Student: The target is a bacterial pyridine nucleotide-disulphide oxidoreductase dimerisation domain-containing protein.

Target sequence: MKNIFKKKTKDVTITPVFVYTAATEGNSAVNNAFSLSKQSMDYASLPWVVFTDPQIAGAGIDEIEAEKKGIPFEVSKLDLVHVPRALAAQDTRGFIKLIRNTETDKLIGARVVAPEGGELIQQLSMAIKFGITVKDLAESFYPYLTLGESVKLAAITFGKDVSKLSCCAS

Starting nanobody, numbered sequentially: QWQLVESGGGLVQAGGSLRLSCTASGFTISDYSVGWYRQTAGNEREWVAFISKQDTKNYADSVKGRFTISRDNAKNTVYLQMNSLKPEDTAVYYCATLRGYYGRERSWGQGTPVTVSS

The two are predicted to dock like this:
């Protein structure tokens, strides 16, 4: 499947199998074998976080992987200066970045730099896992004045200039 | 009022080259991401190449290294340079912008046929 015993070289990437298995605790050789098989299907959406300030978090593939795979993709990157909650909290450091397959409209990856970005990435991980489209994200409901609204704002700005739409949070 | 017009198609021998053009009228093409697609009879349109508003370019595996997408904003035109053409590249080629709510809808041109003979 993958070589995971040499992961700690240069980056913040967490080896998915070992970190995930350690967090779940219960293991037997049989259960771990079946769990790894299921988890390999889930790894396309596995969320990760680095606990810096602001946090750095991700799920799914980035532009480099999408290009390698020959996937038609588009990126929406929304700086937190455009997010009403970040302005209200007076902490606009970071961004939310969404990557979609332009042929299916499905979310295939996300990267977040934000206060509590690990909390924000969880919904994006679920969206990737279940094949949620950018349309679905844009048309979902989000609590008013939360960082979660950044997901909607990033989704509605695919293919559009964010400066032309920044006046409308909801 | 707005339109996309593809041109530059034709008959070419295998190994040859063609440059397709996708010219916009009624709107500024650089405000949109643009894709090239192709379609053979009885099949769905197949994505070929894509250029984002930020000039990020990506290609289907079947054309990587042979096709190049580019943009000339002064001419309001996106190009597809097709080199080392193969008979399986024979198709009607379309360009499309991503428009509408959430950038999901495609506005298509009329298509330009390309035939690659042995």
């Amino acid at each position: 499947m993958k070589n995971i015993f040499k992961k700690k070289t240069k980056d913040v990437t967490i080896t998915p199998v070992f970190v995930y298995t350690a967090a779940t605790e219960g293991n037997s050789a049989v259960n771990n074998a079946f769990s790894l098989s299921k988890q390999s299907m889930d790894y396309a959406s596995l969320p990760w976080v680095v606990f810096t300030d602001p946090q750095i978090a991700g799920a799914g593939i980035d532009e480099i992987e999408a290009e390698k795979k020959g996937i038609p993709f588009e990126v929406s990157k929304l700086d937190l200066v455009h997010v009403p909650r970040a302005l209200a909290a007076q902490d606009t450091r970071g961004f939310i970045k969404l990557i979609r397959n332009t042929e299916t409209d499905k979310l295939i990856g996300a990267r977040v730099v934000a206060p509590e970005g690990g909390e924000l990435i969880q919904q994006l991980s679920m969206a990737i896992k279940f094949g949620i489209t950018v349309k679905d994200l844009a048309e979902s409901f989000y609590p008013y004045l939360t960082l979660g609204e950044s997901v909607k704002l990033a989704a509605i700005t695919f293919g559009k200039d964010v400066s032309k739409l920044s006046c409308c949070a909801s | 009022q707005w339109q996309l017009v593809e041109s530059g198609g034709g008959l070419v021998q295998a190994g040859g080259s063609l440059r397709l053009s996708c010219t916009a009228s009624g709107f500024t093409i650089s405000d949109y991401s643009v894709g090239w697609y192709r379609q053979t009879a009885g099949n769905e349109r197949e994505w070929v190449a894509f250029i984002s508003k930020q000039d990020t370019k990506n290609y289907a595996d079947s054309v990587k290294g042979r096709f190049t997408i580019s943009r000339d904003n002064a001419k309001n035109t996106v190009y597809l340079q097709m080199n080392s053409l193969k008979p399986e590249d024979t198709a009607v080629y379309y360009c499309a912008t991503l428009r509408g709510y959430y950038g999901r809808e495609r506005s298509w041109g009329q298509g330009t046929p390309v035939t690659v003979s042995s």

Tutor: All the structures and effects we discuss are computed predictions about the interface, not measurements.

Student: The first round is N58R in CDR2, where the asparagine rests against target P72 and F73. What happens?

Tutor: Predicted affinity is far lower, and no reliable binding pose emerges. Arginine may be too long for this spot.

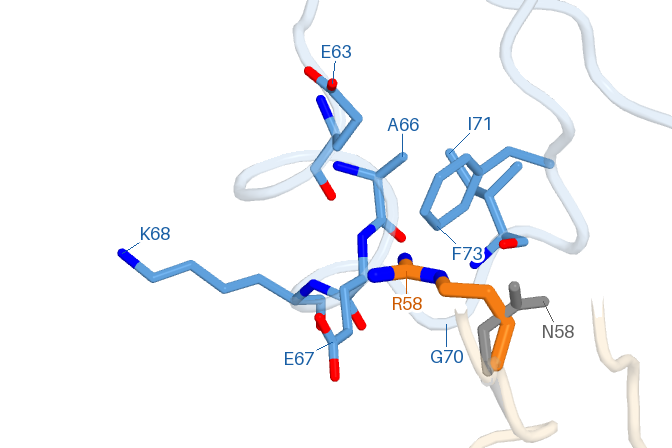
N58R overlaid on the baseline pose, with the old side chain gray, the new one orange and target residues, including E67, I71 and F73, blue. Each close-up shows one of several predicted models, with close polar atoms joined by dashes; some don't hold up in repeat predictions, and the text doesn't count them.

Student: What about L98N with Y102H in CDR3? L98 touches target T102, while Y102 lies against target A138, E139 and I156 and hydrogen-bonds through its backbone to target R100.

Tutor: The pair is predicted to be severely damaging, leaving no convincing complex. Both mutations remove nonpolar surface, a plausible cause, though their effects cannot be separated.

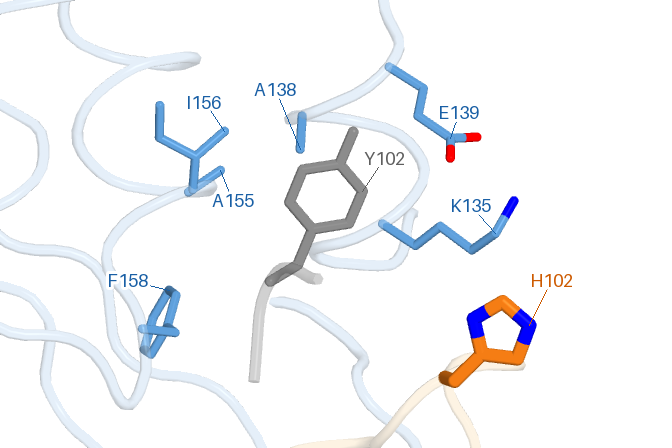
Y102H overlaid on the baseline pose, near target A138, E139 and I156.

Student: Binder G100, also in CDR3, has no consistent target contact. How does G100I fare?

Tutor: It is expected to reduce affinity sharply, and the nanobody's placement becomes uncertain. Lost contacts do not explain this; perhaps the loop needs glycine's small size or flexibility.

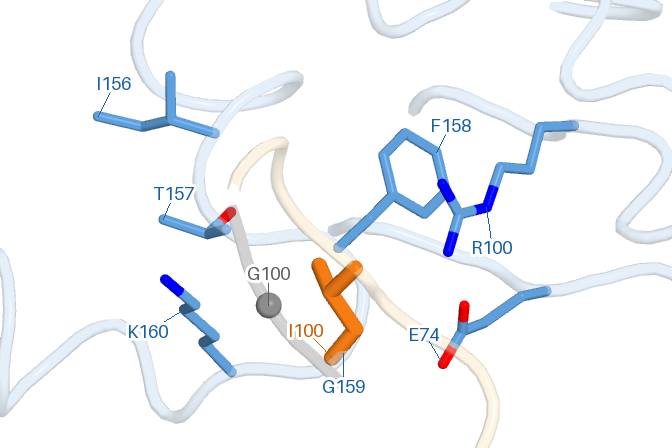
G100I overlaid on the baseline pose, with target E74, R100 and I156 through K160.

Student: Next come K53Q and N58M in CDR2. K53 hydrogen-bonds to the backbone of target K160, and N58 meets target P72 and F73.

Tutor: The predicted effect is strongly negative, with no dependable pose. Losing a positive charge beside an acidic surface could matter, as could lengthening residue 58.

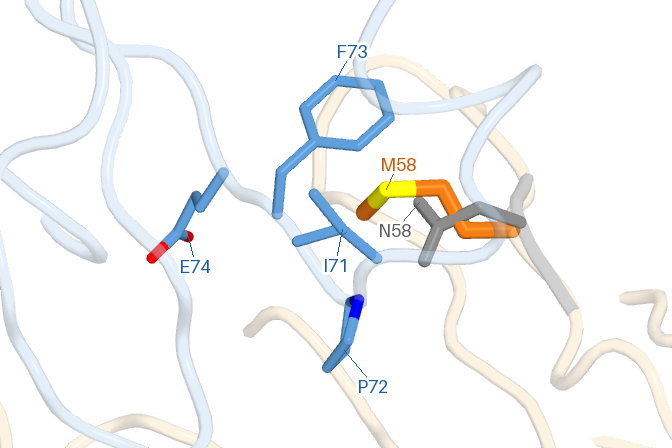
N58M overlaid on the baseline pose, beside target I71 through E74.

Student: And K53R with T56W? The lysine bonds to target K160's backbone, and T56, also in CDR2, touches target F73.

Tutor: Together they are predicted to boost binding, and they enter the baseline. R53 hydrogen-bonds to the backbone of target F158, while W56 spreads across target E63, E67 and F73. Contact with target G70 passes from binder W47 to N58. The broad indole probably buries more surface while arginine preserves the charge, but neither can be credited alone.

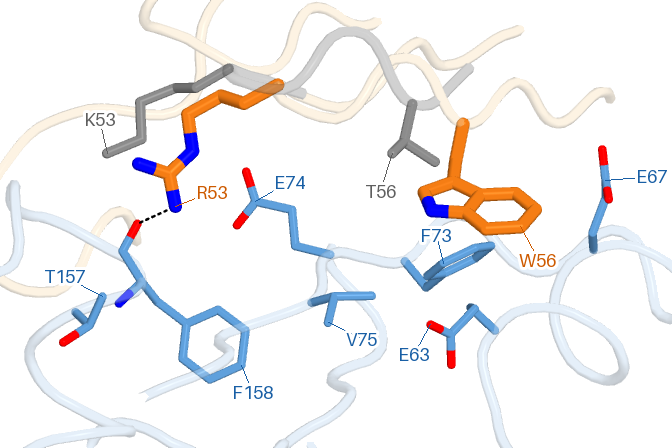
K53R and T56W, with target E63, E67, F73, E74 and F158.

Student: S52 in CDR2 only grazes target F73 and E74. What does S52V do?

Tutor: It is predicted to diminish binding greatly, and no credible pose remains. Such light contacts explain little, though branched valine might crowd a space that accommodates serine.

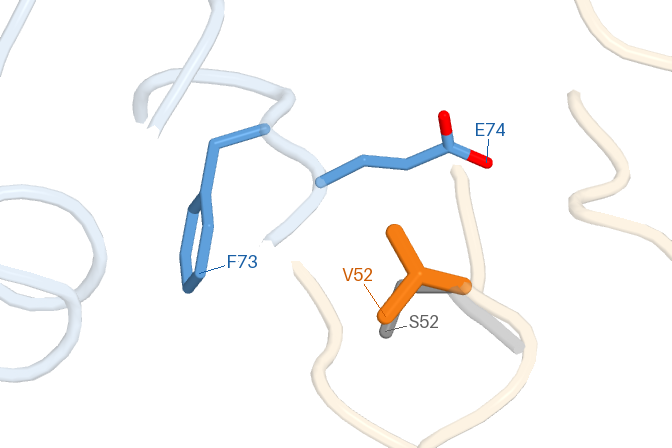
S52V overlaid on the baseline pose, next to target F73 and E74.

Student: How about N58S with L98S? N58 now lies along target G70 through F73 and hydrogen-bonds to the I71 backbone; L98 still meets target T102.

Tutor: Predicted affinity is much lower, without a trustworthy pose. Two small serines may leave too little packing, although either could be mainly responsible.

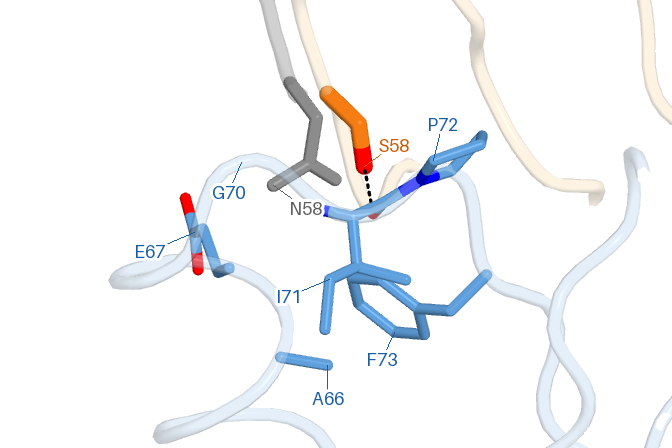
N58S, with target A66, E67 and G70 through F73.

Student: R104 in CDR3 leans on target D105 and K135, forming a salt bridge with D105. What follows from R104D?

Tutor: The mutation is predicted to be advantageous and is carried forward. The salt bridge goes, and D104 sits near the like charge of target D105, so its own contacts do not explain the result. Elsewhere, binder Y101 gains packing against target I156, and binder Y102 a hydrogen bond to target E139. The loop may settle more favorably overall.

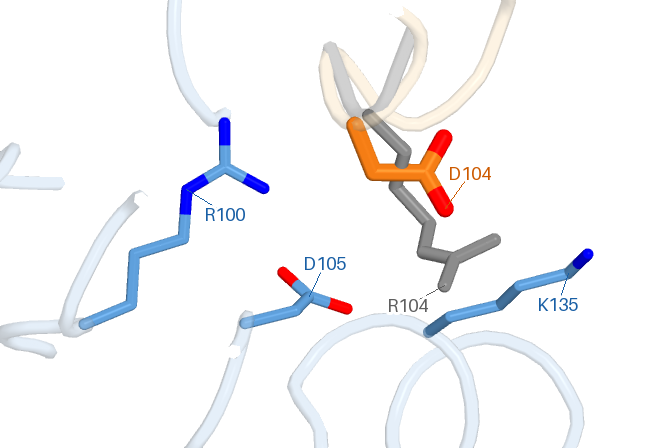
R104D among target R100, D105 and K135.

Student: Then N58T? In this baseline, the asparagine hydrogen-bonds to the backbones of target E67 and I71 and touches target G70, I71 and P72.

Tutor: It is expected to enhance affinity, so it joins the baseline. T58 loses those hydrogen bonds but nestles against target E67, G70, I71 and F73. A compact side chain bearing a methyl group may fit better than long arginine or methionine, or smaller serine, though the latter two appear only alongside other mutations.

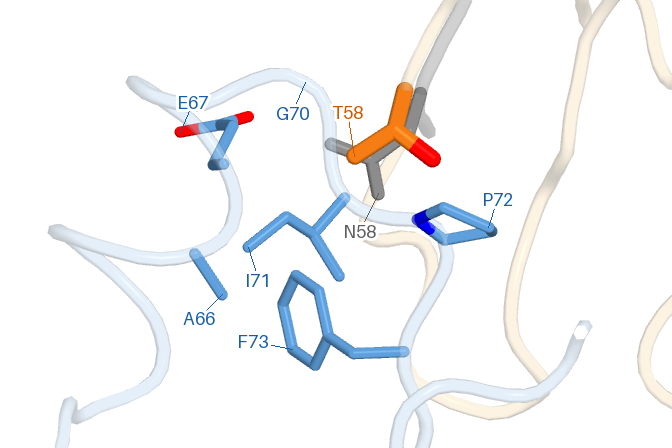
N58T beside target E67, G70, I71 and F73.

Student: G103 in CDR3 makes a backbone hydrogen bond to target R100. What is the effect of G103W?

Tutor: The predicted effect is negative. W103 reaches target E103, T104 and D105, but the backbone bonds to target R100 move from binder residues 102 and 103 to G100 and Y101. Y101 also takes over target A138 from Y102. The bulk seems to push the loop into a less favorable alignment.

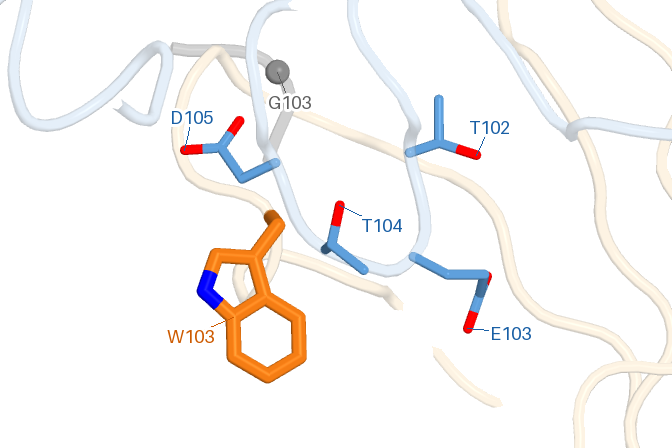
G103W near target T102 through D105, with the baseline binder overlaid on the new pose.

Student: What if L98V accompanies G103L? That alters the leucine against target T102 and the glycine bonded to target R100.

Tutor: This is predicted to be highly damaging. V98 merely brushes target E74 and R100, while L103 contacts target R100, T102 and D105. Binder R53 gains a bond to target G159's backbone, but Y101 again replaces Y102 at target R100 and A138. A similar loop shift, perhaps compounded by shortening residue 98, could account for the loss.

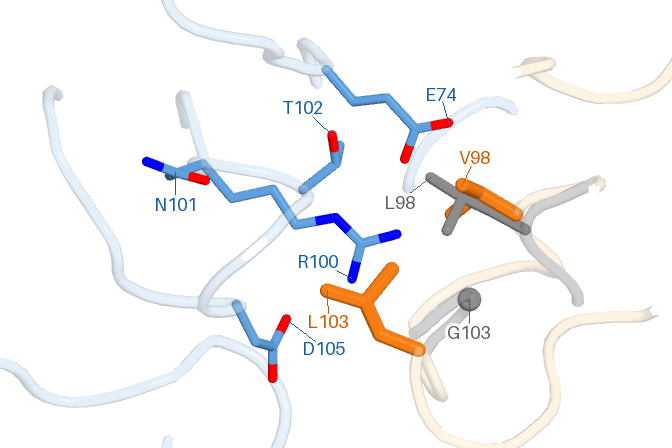
G103L and L98V near target E74, R100, T102 and D105, with the baseline binder overlaid on the new pose.

Student: Another round pairs F50E with G100D. F50 in CDR2 covers target P72, E74 and T102, and G100 just skims target G159.

Tutor: The pair is expected to reduce affinity drastically, with no well-defined complex. Trading an aromatic ring for a carboxylate near target E74 could cost packing and add repulsion; replacing the glycine may also contribute.

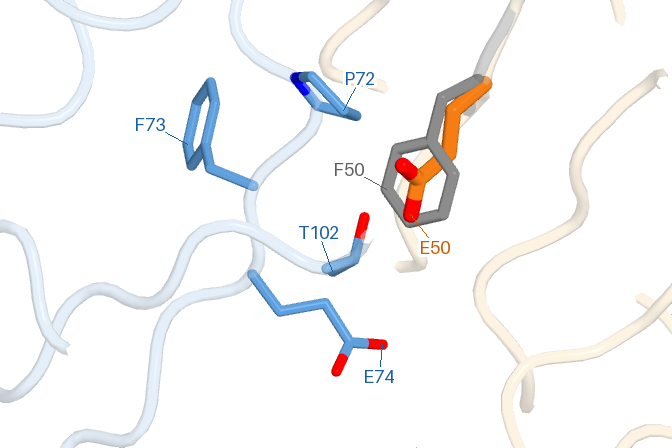
F50E overlaid on the baseline pose, facing target P72, F73, E74 and T102.

Student: And L98F alone, changing the side chain that rests on target T102?

Tutor: Predicted affinity is far lower. F98 finds no lasting contact and the pose shifts. Binder F50 loses target E74, and R53 loses both its salt bridge to that residue and its bond to target F158's backbone. The ring probably cannot fit where leucine does.

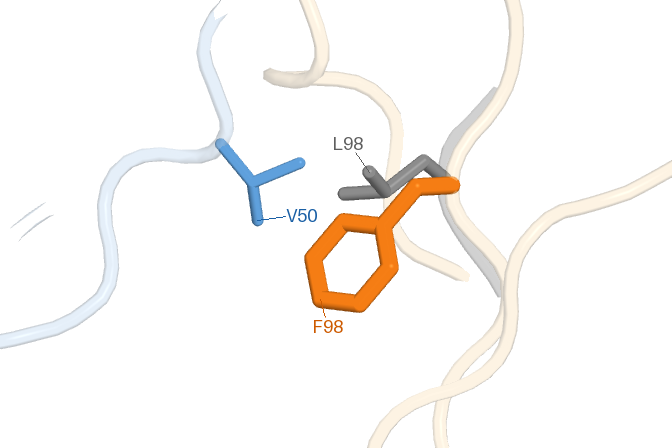
L98F and target V50, with the baseline binder overlaid on the new pose.

Student: What about G100T, at the glycine that lightly touches target G159?

Tutor: It is predicted to diminish binding. T100 scarcely reaches target R100. Contacts appear elsewhere with target G70, V134 and G159, but binder R53 loses its bond to target F158, Y101 its packing on target I156, and Y102 its backbone bond to target R100. As with isoleucine and aspartate, a side chain here may distort the loop.

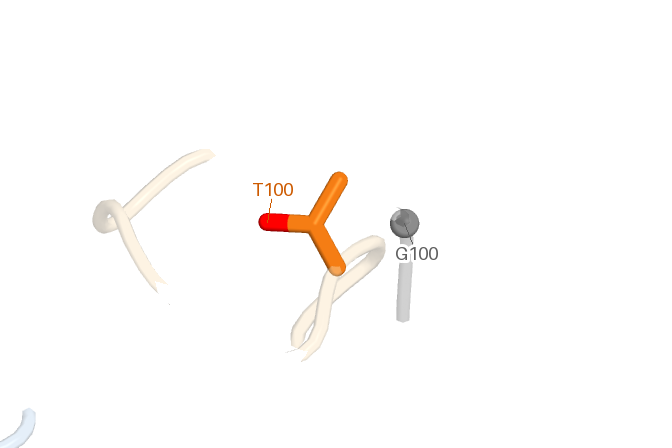
G100T, with no target residue near enough to be drawn.

Student: How do S33P and Y102R fare together? S33 in CDR1 rests against target E74 and hydrogen-bonds to it. Y102 contacts target K135, A138 and E139, with one hydrogen bond to E139 and another, through its backbone, to target R100.

Tutor: The predicted effect is strongly negative, and no pose can be assigned with confidence. Proline lacks serine's hydrogen-bonding groups, and arginine gives up the aromatic ring while putting a positive charge near target K135. Either mutation, or both, could be responsible.

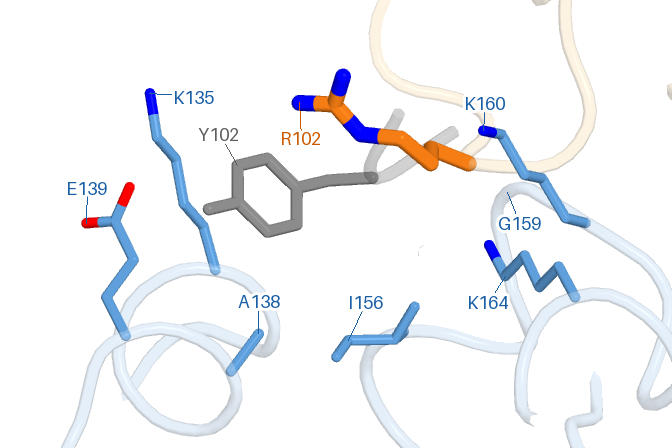
Y102R overlaid on the baseline pose, near target K135, A138, E139 and I156.

Student: Which design comes out best overall?

Tutor: The one carrying K53R, T56W, N58T and R104D. Its predicted affinity is far higher than the starting nanobody's, and its interface is modelled with confidence.

Its sequence: QWQLVESGGGLVQAGGSLRLSCTASGFTISDYSVGWYRQTAGNEREWVAFISRQDWKTYADSVKGRFTISRDNAKNTVYLQMNSLKPEDTAVYYCATLRGYYGDERSWGQGTPVTVSS

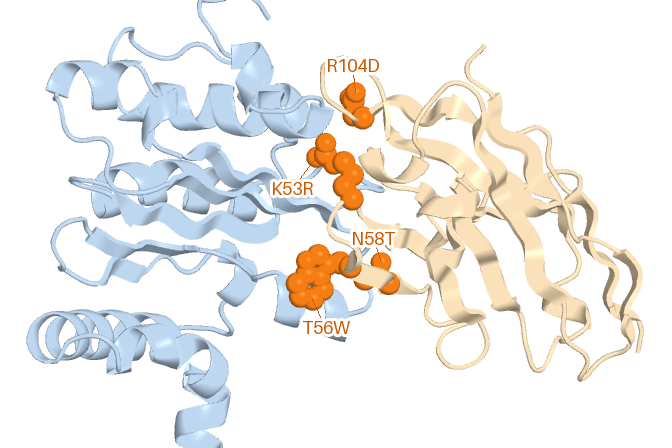
The whole complex, with the target pale blue, the binder pale orange and the side chains that differ from the start as orange spheres.

Student: So what does this target want from a binder?

Tutor: In CDR2, the predictions favor aromatic F50 and W56 and compact T58 against the target surface running from E63 to E74. They also favor positively charged R53, which pairs with target E74 and bonds to target F158's backbone, although its benefit is seen only together with W56.

In CDR3, they favor leucine at 98 against target T102, tyrosines at 101 and 102 against target I156, A138 and E139, and glycines at 100 and 103, probably to keep the backbone aligned with target R100. Aspartate is preferred to arginine at 104, despite the nearby target D105. Supporting polar contacts run from binder S33 to target E74, and from binder Y37 and R106 to target E103.

The predictions argue against long side chains at 58, valine at 52, and replacing L98 or either glycine. Charged replacements for F50 or Y102 and proline at 33 also look unfavorable, though that evidence comes only from paired mutations.